Editing a nanobody against Reinekea 8-oxo-dGTP diphosphatase

The target is 8-oxo-dGTP diphosphatase from Reinekea: MALPAYDVTAAVIERDNKVFCARRAAHKDLAGFWEFPGGKIEPSESFVGCLQRELKEELGIEAKVEKYLMTTTHQYPDKLIRLYVYRVAWLTGELTCSDHDETCWLPVARLRELKWAPADLPILDYLASDSRTTK

The starting binder is a nanobody, numbered straight along its chain rather than by an antibody scheme: QVQLVESGGGLVQAGGSLRLSCAASGSFLKIPMMGWYRQAPGKQREVVATSTDSGRAVYADSVKGRFTISRDNDKNTVDLQMNNLKPEDTADYYCRAVVLGENGDLDAYWGQGTQVTVSS

In silico complex, binder last:
Amino acid sequence: MALPAYDVTAAVIERDNKVFCARRAAHKDLAGFWEFPGGKIEPSESFVGCLQRELKEELGIEAKVEKYLMTTTHQYPDKLIRLYVYRVAWLTGELTCSDHDETCWLPVARLRELKWAPADLPILDYLASDSRTTK
Amino acid sequence: QVQLVESGGGLVQAGGSLRLSCAASGSFLKIPMMGWYRQAPGKQREVVATSTDSGRAVYADSVKGRFTISRDNDKNTVDLQMNNLKPEDTADYYCRAVVLGENGDLDAYWGQGTQVTVSS
């Protein structure tokens, strides 16, 4: 049995020392789990282009991908996810969620209060360790 | 422009061992992901093992305990030590890397593959 493997992008959107969080809607796999928004890379699509497209489609926003942050992998029973994470700036657009039923902004210290998709948990570790800015 | 060159494939008896190596060359900032895939005749290409540049490794269930992936970030190589080989491990083995280019963009690259044949 071949285990499918996917390259997936994710966005860390920061504003006022808080991070944007979105909860997967009832019609999605892992419904009710929180995630950093993004999606699977399509054939012939760039990683940055994928993330910009997914944010427009899922959230209705125009975004600028600023910097690659980190990569992590996670194995679910039916698939392997390779997650490529970027820092993203929200440029314009009113939030219109198609794939998420709740959103919030939380400081890094409070992210673990949410129930996160397992693949996204290493991102929380990364963000906590990236507190090289003092205080 | 990045090139991936595999080596180490060949014919081995069941129960034997092989070590595959893949070297990345070219212009880039770093390589967040390197890994090994395989494709047996008539089958879909499948992931065997992957490793991030921090050393986080993931293995397909069929190879856990028998195969070990390792990276040398100074040489930009990824190796796959394959022990206790079985006829079912017979396949073309491909190196894959996701590379952060000097422009700050990620791209995926594949090697040309190396054949592993495990005889019974």

Nothing here is measured in a lab: every structure and every outcome is a computer prediction.

The first trial makes K30F and D105I in the starting binder, which serves as the template. Its Lys30, in CDR1, packs against the target's Tyr68, while Asp105, in CDR3, only grazes the target's Val48. Is the pair neutral for predicted binding? No, it is strongly detrimental. The variant cannot be placed on the target with confidence. Both edits swap a charge for a hydrophobic group, and their effects cannot be separated.

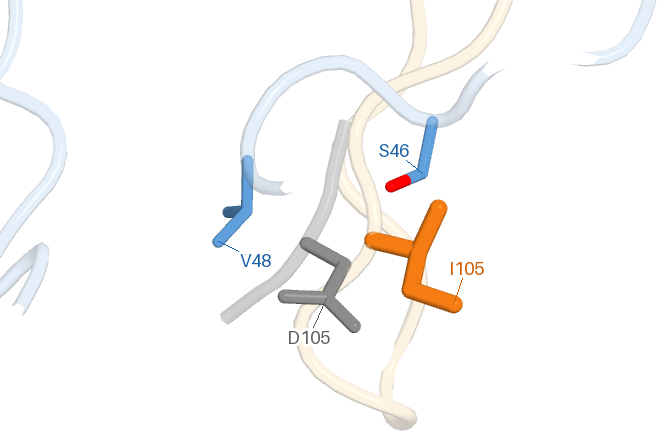
D105I beside the target's Ser46 and Val48, overlaid on the template's pose, with the old side chain gray, the new one orange and target residues blue. Each close-up shows one of several predicted models, with close polar atoms joined by dashes; the discussion ignores those that don't recur across predictions.

The template's Pro32 and Leu100 both rest on the target's Tyr68, and Tyr59, in CDR2, brushes the target's Gln75. With P32K, Y59V and L100M, would the modelled complex be more or less stable? Much less stable. No reliable binding arrangement emerges. Replacing two neighbors of Tyr68 with more flexible residues may loosen that patch, though Y59V could also contribute.

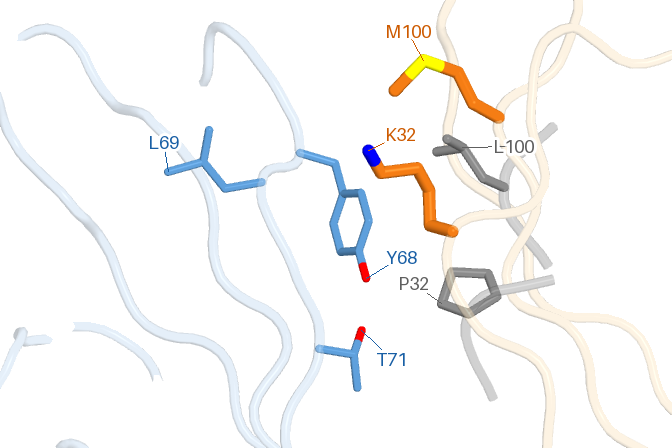
P32K and L100M near the target's Tyr68, Leu69 and Thr71.

Next come M33H and D105S. The binder's Met33, in CDR1, lies against the target's Thr73 and Arg82, and Asp105 still has its faint contact with Val48. Does the variant show enhanced predicted affinity over the template? No, greatly diminished. Its position on the target is uncertain. A polar ring may fit poorly where flexible methionine sits, but the loss of Asp105 is an equally possible cause.

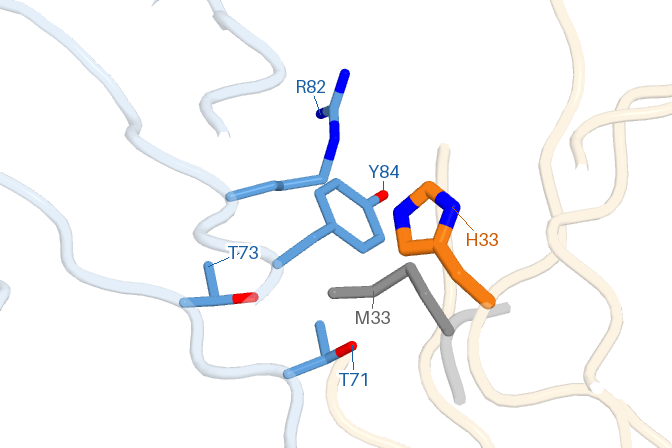
M33H among the target's Thr71, Thr73, Arg82 and Tyr84.

T52N and R56V both alter CDR2, where Thr52 packs against the target's Thr71 and Arg56 hydrogen-bonds to the backbone of the target's Thr73. What is their predicted effect on binding? Negative, and heavily so. There is no trustworthy complex to inspect. Valine's side chain cannot hydrogen-bond and asparagine is more polar than threonine, but neither edit can be singled out.

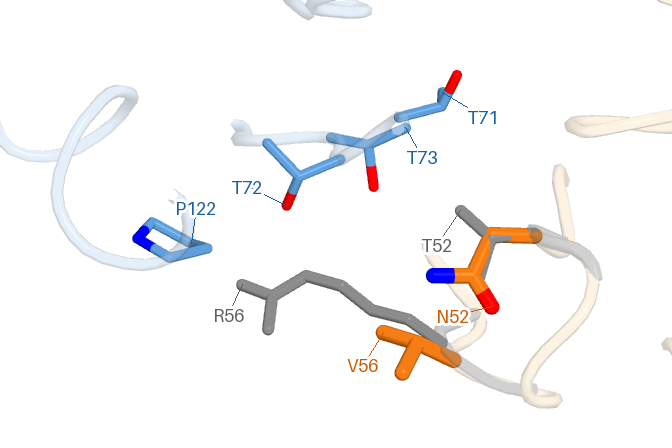
T52N and R56V overlaid on the template's pose, near the target's Thr71, Thr72 and Thr73.

M33L and R56D replace the methionine on the target's Thr73 and Arg82 and the arginine bonded to Thr73's backbone. Is this variant predicted to hold on more tightly? Seemingly yes, by a wide margin. Leu33 keeps only the Arg82 contact, and Asp56 has no lasting partner, so the contacts do not explain the gain. Leucine may fit more neatly, or the reversed charge may suit a surface bearing Arg82. Both edits enter the template.

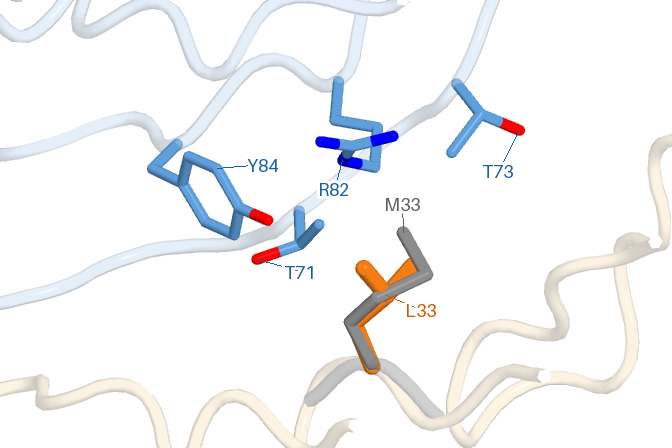
M33L with the target's Thr71, Thr73, Arg82 and Tyr84.

The binder's Asp107, in CDR3, just reaches the target's Phe47. Is D107A a neutral change as far as predicted binding goes? No, it is beneficial. Ala107 touches Phe47 just as lightly, so the benefit probably comes from removing a carboxylate, which prefers water, from the edge of a hydrophobic patch. The template takes on D107A.

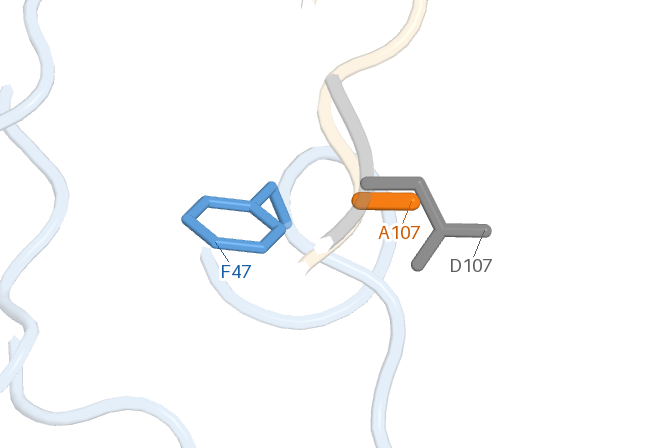
D107A next to the target's Phe47.

Leu106, in the binder's CDR3, nestles among the target's Phe47, Tyr68, Tyr84 and Tyr86. If L106S went in, would the modelled complex be more or less stable? Less stable. Ser106 still touches Phe47, makes a backbone-to-backbone hydrogen bond with it and also bonds to Tyr86. Other contacts appear, including a bond from the binder's Asp105 to the target's Ser46. These apparently cannot repay the lost packing against three tyrosines, so Leu106 stays.

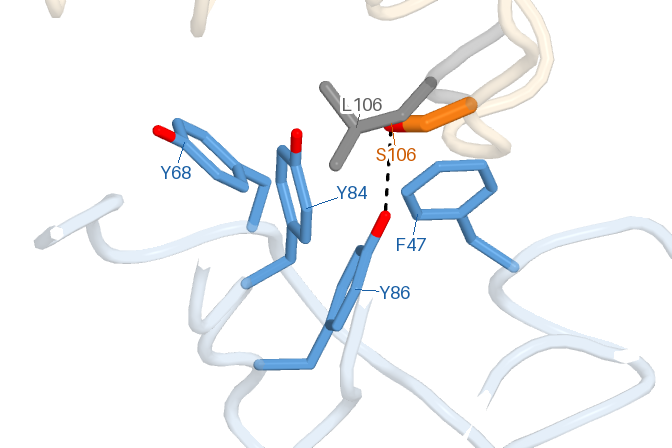
L106S among the target's Phe47, Tyr68, Tyr84 and Tyr86.

N103D adds a negative charge at a CDR3 position with no persistent target contact. Does the variant show enhanced predicted affinity? No, comparable. Asp103 likewise finds no partner, although the binder's Asp105 now leans on the target's Val48. A swap between similar shapes away from the target probably costs little and offers little. The template keeps Asn103.

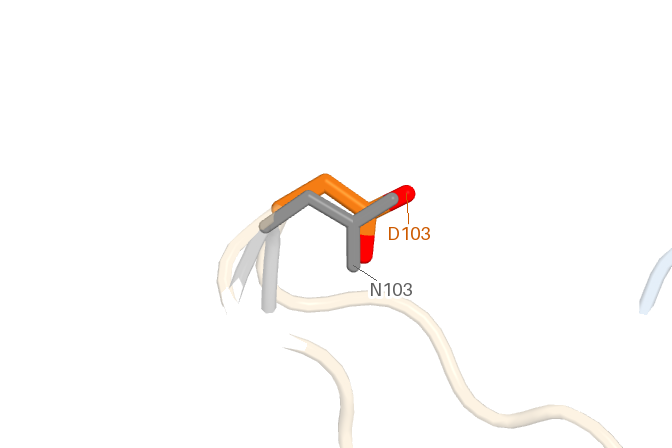
N103D, with no target residue close enough to be drawn.

The binder's Val98, in CDR3, packs against the target's Phe47 and Tyr84. What is the predicted effect of V98I? Negative. Ile98 meets the same two rings, so the identity of its partners does not explain the decline. The likeliest reading is that valine already fills the space and one more carbon crowds it. Val98 stays.

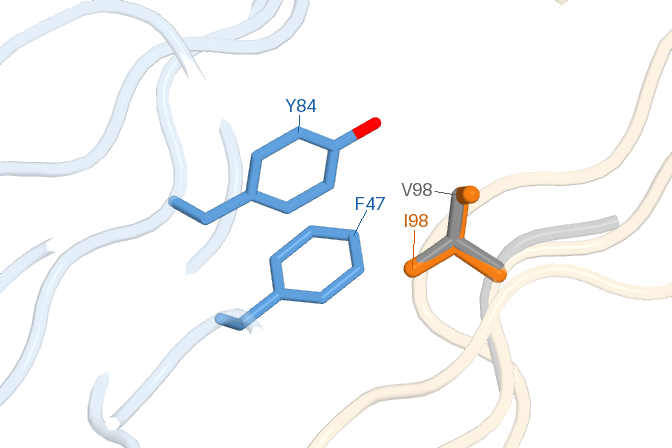
V98I against the target's Phe47 and Tyr84.

V98Q and L106E change two binder residues that share the target's Phe47 and Tyr84, with Leu106 also reaching Tyr68 and Tyr86. Is the variant predicted to hold on more tightly? Seemingly not; its grip loosens drastically. No dependable docking is found. Burying an amide and a carboxylate among aromatic rings would strip them of water, a plausible cost, though each edit's share is unknown.

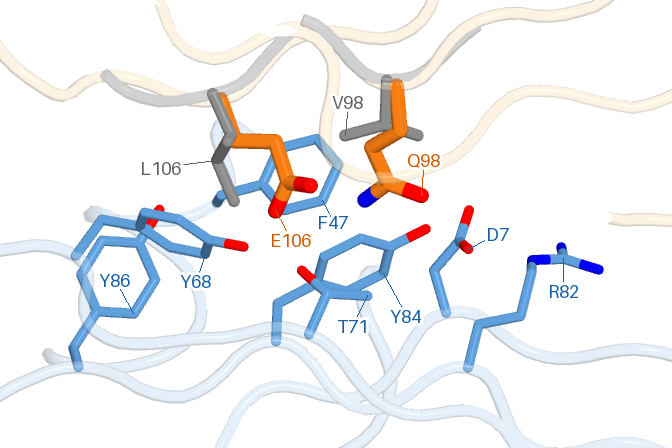
V98Q and L106E overlaid on the template's pose, with target residues including Phe47, Tyr68, Tyr84 and Tyr86.

Now S54T, D56E and R96Y go in together. The binder's Ser54 and Asp56 have no stable contacts, while Arg96, in CDR3, forms a salt bridge with the target's Asp7 but lies near the target's like-charged Arg82. Is the set neutral for predicted binding? No, it is beneficial.

Thr54 remains free of the target. The longer Glu56 packs against the target's Thr72 and hydrogen-bonds to it and to the backbone of Thr73. Tyr96 hydrogen-bonds to Asp7 without bringing a positive charge near Arg82. The binder's Asp105 also settles against the target's Val48, bonding to its backbone and to Tyr86. Longer reach and relieved repulsion could both help, and all three edits join the template.

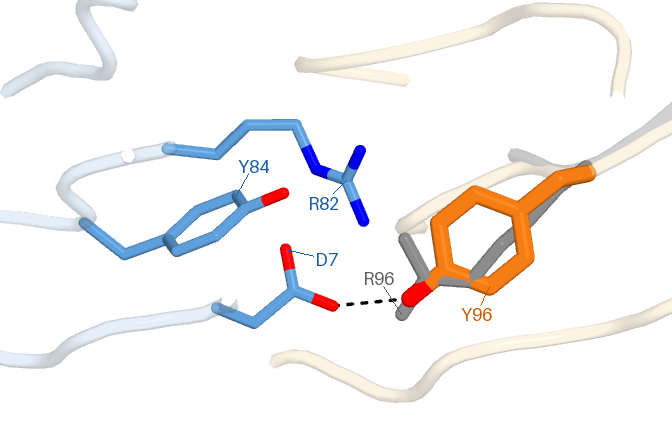
R96Y with the target's Asp7, Arg82 and Tyr84.

The template's Leu33 rests on the target's Arg82, Asp105 holds Val48 and Tyr86, and Ala108 skims Phe47. With L33I, D105G and A108S, would the modelled complex be more or less stable? Far less stable. Ile33 adds contacts with the target's Thr71 and Tyr84, Ser108 still skims Phe47, and the binder's Tyr59 and Tyr96 gain contacts too. Gly105, however, holds nothing. Losing aspartate's bonds may outweigh the additions, though the other edits may also hurt.

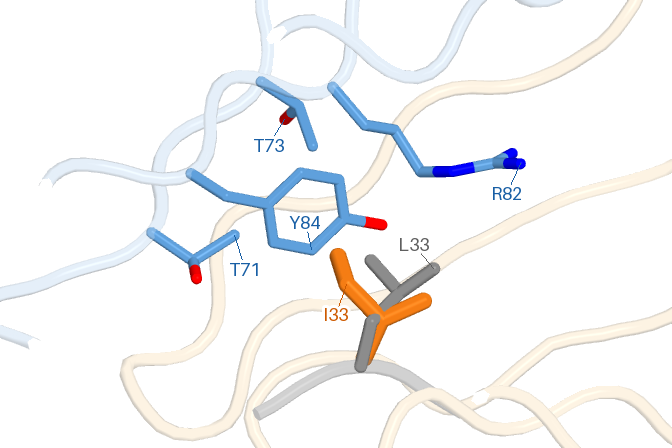
L33I among the target's Thr71, Thr73, Arg82 and Tyr84.

In the current template, Thr52 lies only lightly against the target's Thr71 and Thr73. Does the T52I variant show enhanced predicted affinity? No, comparable. Ile52 grazes both and Thr72 as well, and the binder's Tyr96 gains packing on Arg82. Meanwhile the binder's Glu56 lets go of Thr72, and its framework Val47 leaves the target's Leu80. Gains and losses may roughly cancel, and Thr52 is retained.

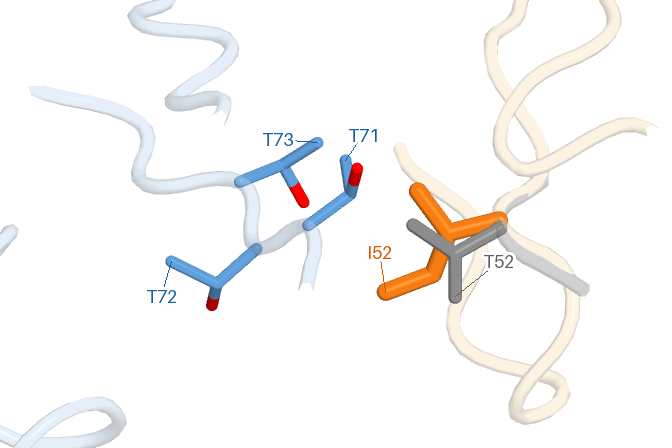
T52I beside the target's Thr71, Thr72 and Thr73.

V98L and D105R replace the valine on the target's Phe47 and Tyr84 and the aspartate bonded to Val48 and Tyr86. What is their predicted effect on binding? Negative, severely so. The binder has no convincing placement. Leucine may crowd position 98, as isoleucine seems to, while arginine is long, positive and unable to accept hydrogen bonds as aspartate does. Either could be responsible.

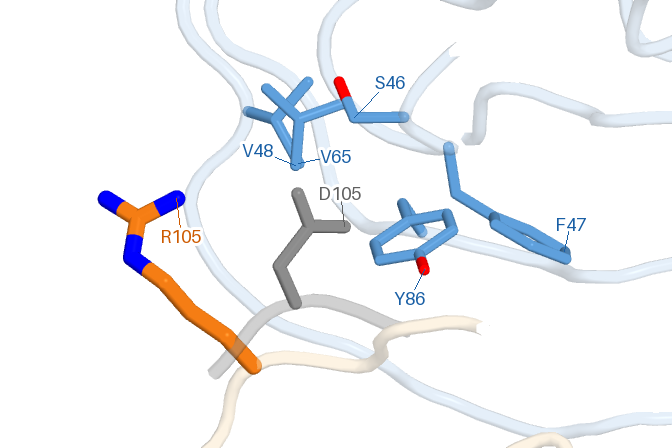
D105R near the target's Ser46, Phe47, Val48 and Tyr86.

Consider E56G, Y96H and A107G. In the template, Glu56 bonds to the target's Thr72 and Thr73, Tyr96 bonds to Asp7, and Ala107 brushes Phe47. Is the variant predicted to hold on more tightly? Seemingly not; its grip loosens. Gly56 loses its contacts, His96 misses Asp7 and only grazes Arg82, and Gly107 still brushes Phe47. The binder's Lys30 gains the target's Tyr68, but Val47 loses the target's Ala5 and Asp105 slips off Val48. The shorter residues probably give up too much reach, and none is kept.

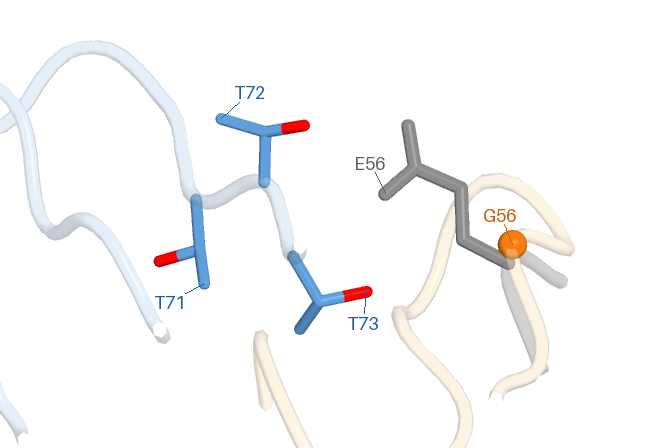
E56G by the target's Thr71, Thr72 and Thr73.

Y59L and L106I alter a binder tyrosine that brushes the target's Gln75 and the leucine set among Phe47, Tyr68, Tyr84 and Tyr86. Is the pair neutral for predicted binding? No, it is strongly detrimental. Both new residues keep the old partners, and the binder's Lys30 picks up Tyr68, but Asp105 loses its bond to Tyr86 and Val47 leaves Leu80. Isoleucine branches closer to the backbone and may seat the loop differently, or Tyr59 may support the nanobody's own structure.

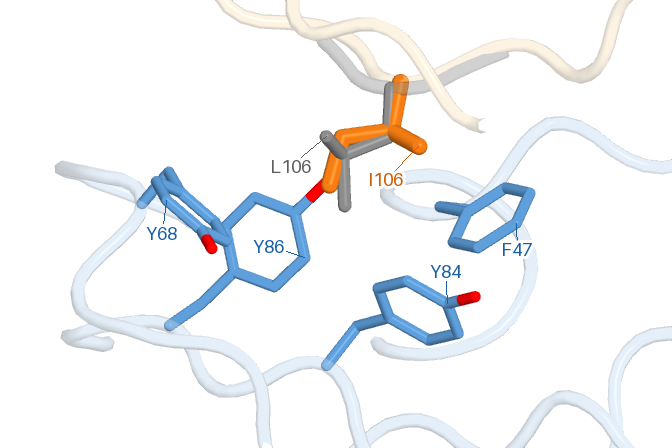
L106I among the target's Phe47, Tyr68, Tyr84 and Tyr86.

The template's Pro32 sits on the target's Tyr68, Leu33 on Arg82, and Asp105 on Val48 and Tyr86. If P32R, L33R and D105L went in, would the modelled complex be more or less stable? Much less stable. No credible arrangement is predicted. Arg33 would face the like-charged Arg82, Arg32 lacks proline's rigidity, and leucine cannot make aspartate's side-chain bonds, so all three are suspects.

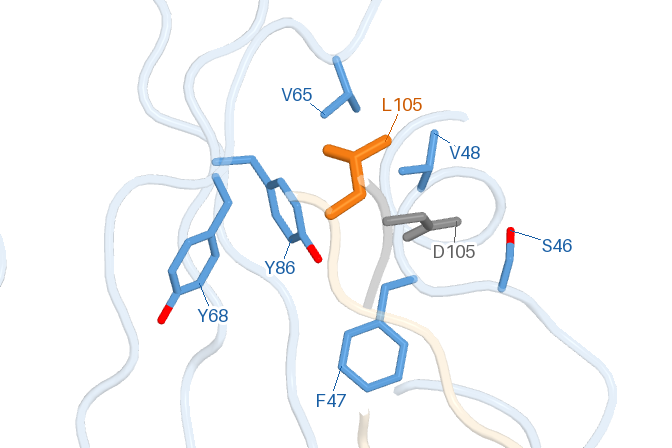
D105L near the target's Ser46, Phe47, Val48, Tyr68 and Tyr86.

The best design overall carries M33L, S54T, R56E, R96Y and D107A. It is predicted to bind far better than the starting nanobody, with a confidently modelled interface.

Its sequence is: QVQLVESGGGLVQAGGSLRLSCAASGSFLKIPLMGWYRQAPGKQREVVATSTDTGEAVYADSVKGRFTISRDNDKNTVDLQMNNLKPEDTADYYCYAVVLGENGDLAAYWGQGTQVTVSS

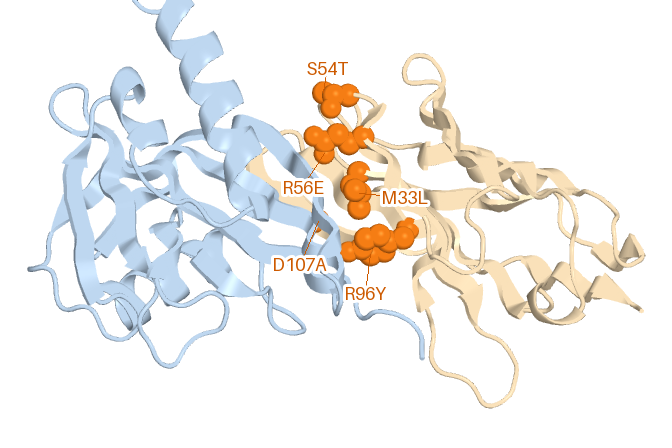
The whole final complex, with the target pale blue, the binder pale orange and the side chains that differ from the start as orange spheres.

The predictions favor a close hydrophobic fit to the target's Phe47, Tyr68, Tyr84 and Tyr86. On the binder, that means leucine at 106, valine at 98 and uncharged alanine at 107, each supported by a single-edit trial. Pro32 and Leu100 complete the packing on Tyr68. The framework also contributes, with Tyr37 bonding to the target's Arg82, Glu46 resting on Ala2 and Val47 on Ala5 and Leu80, which CDR2's Val58 touches too.

Around this core, with less certainty because the edits come in groups, the predictions favor leucine at 33 against the target's Arg82, a neutral hydrogen-bonding tyrosine at 96 for Asp7, and glutamate at 56 to reach Thr72 and Thr73. Aspartate at 105 looks worth keeping for Val48 and Tyr86, since every variant that replaces it fares far worse, although always with other edits present. Positions 52 and 103 each tolerate a swap. The predictions argue against extra bulk at 98, a small polar residue at 106, charge in or beside the aromatic patch and, probably, positive side chains near Arg82. Added contacts alone do not reliably improve predicted binding.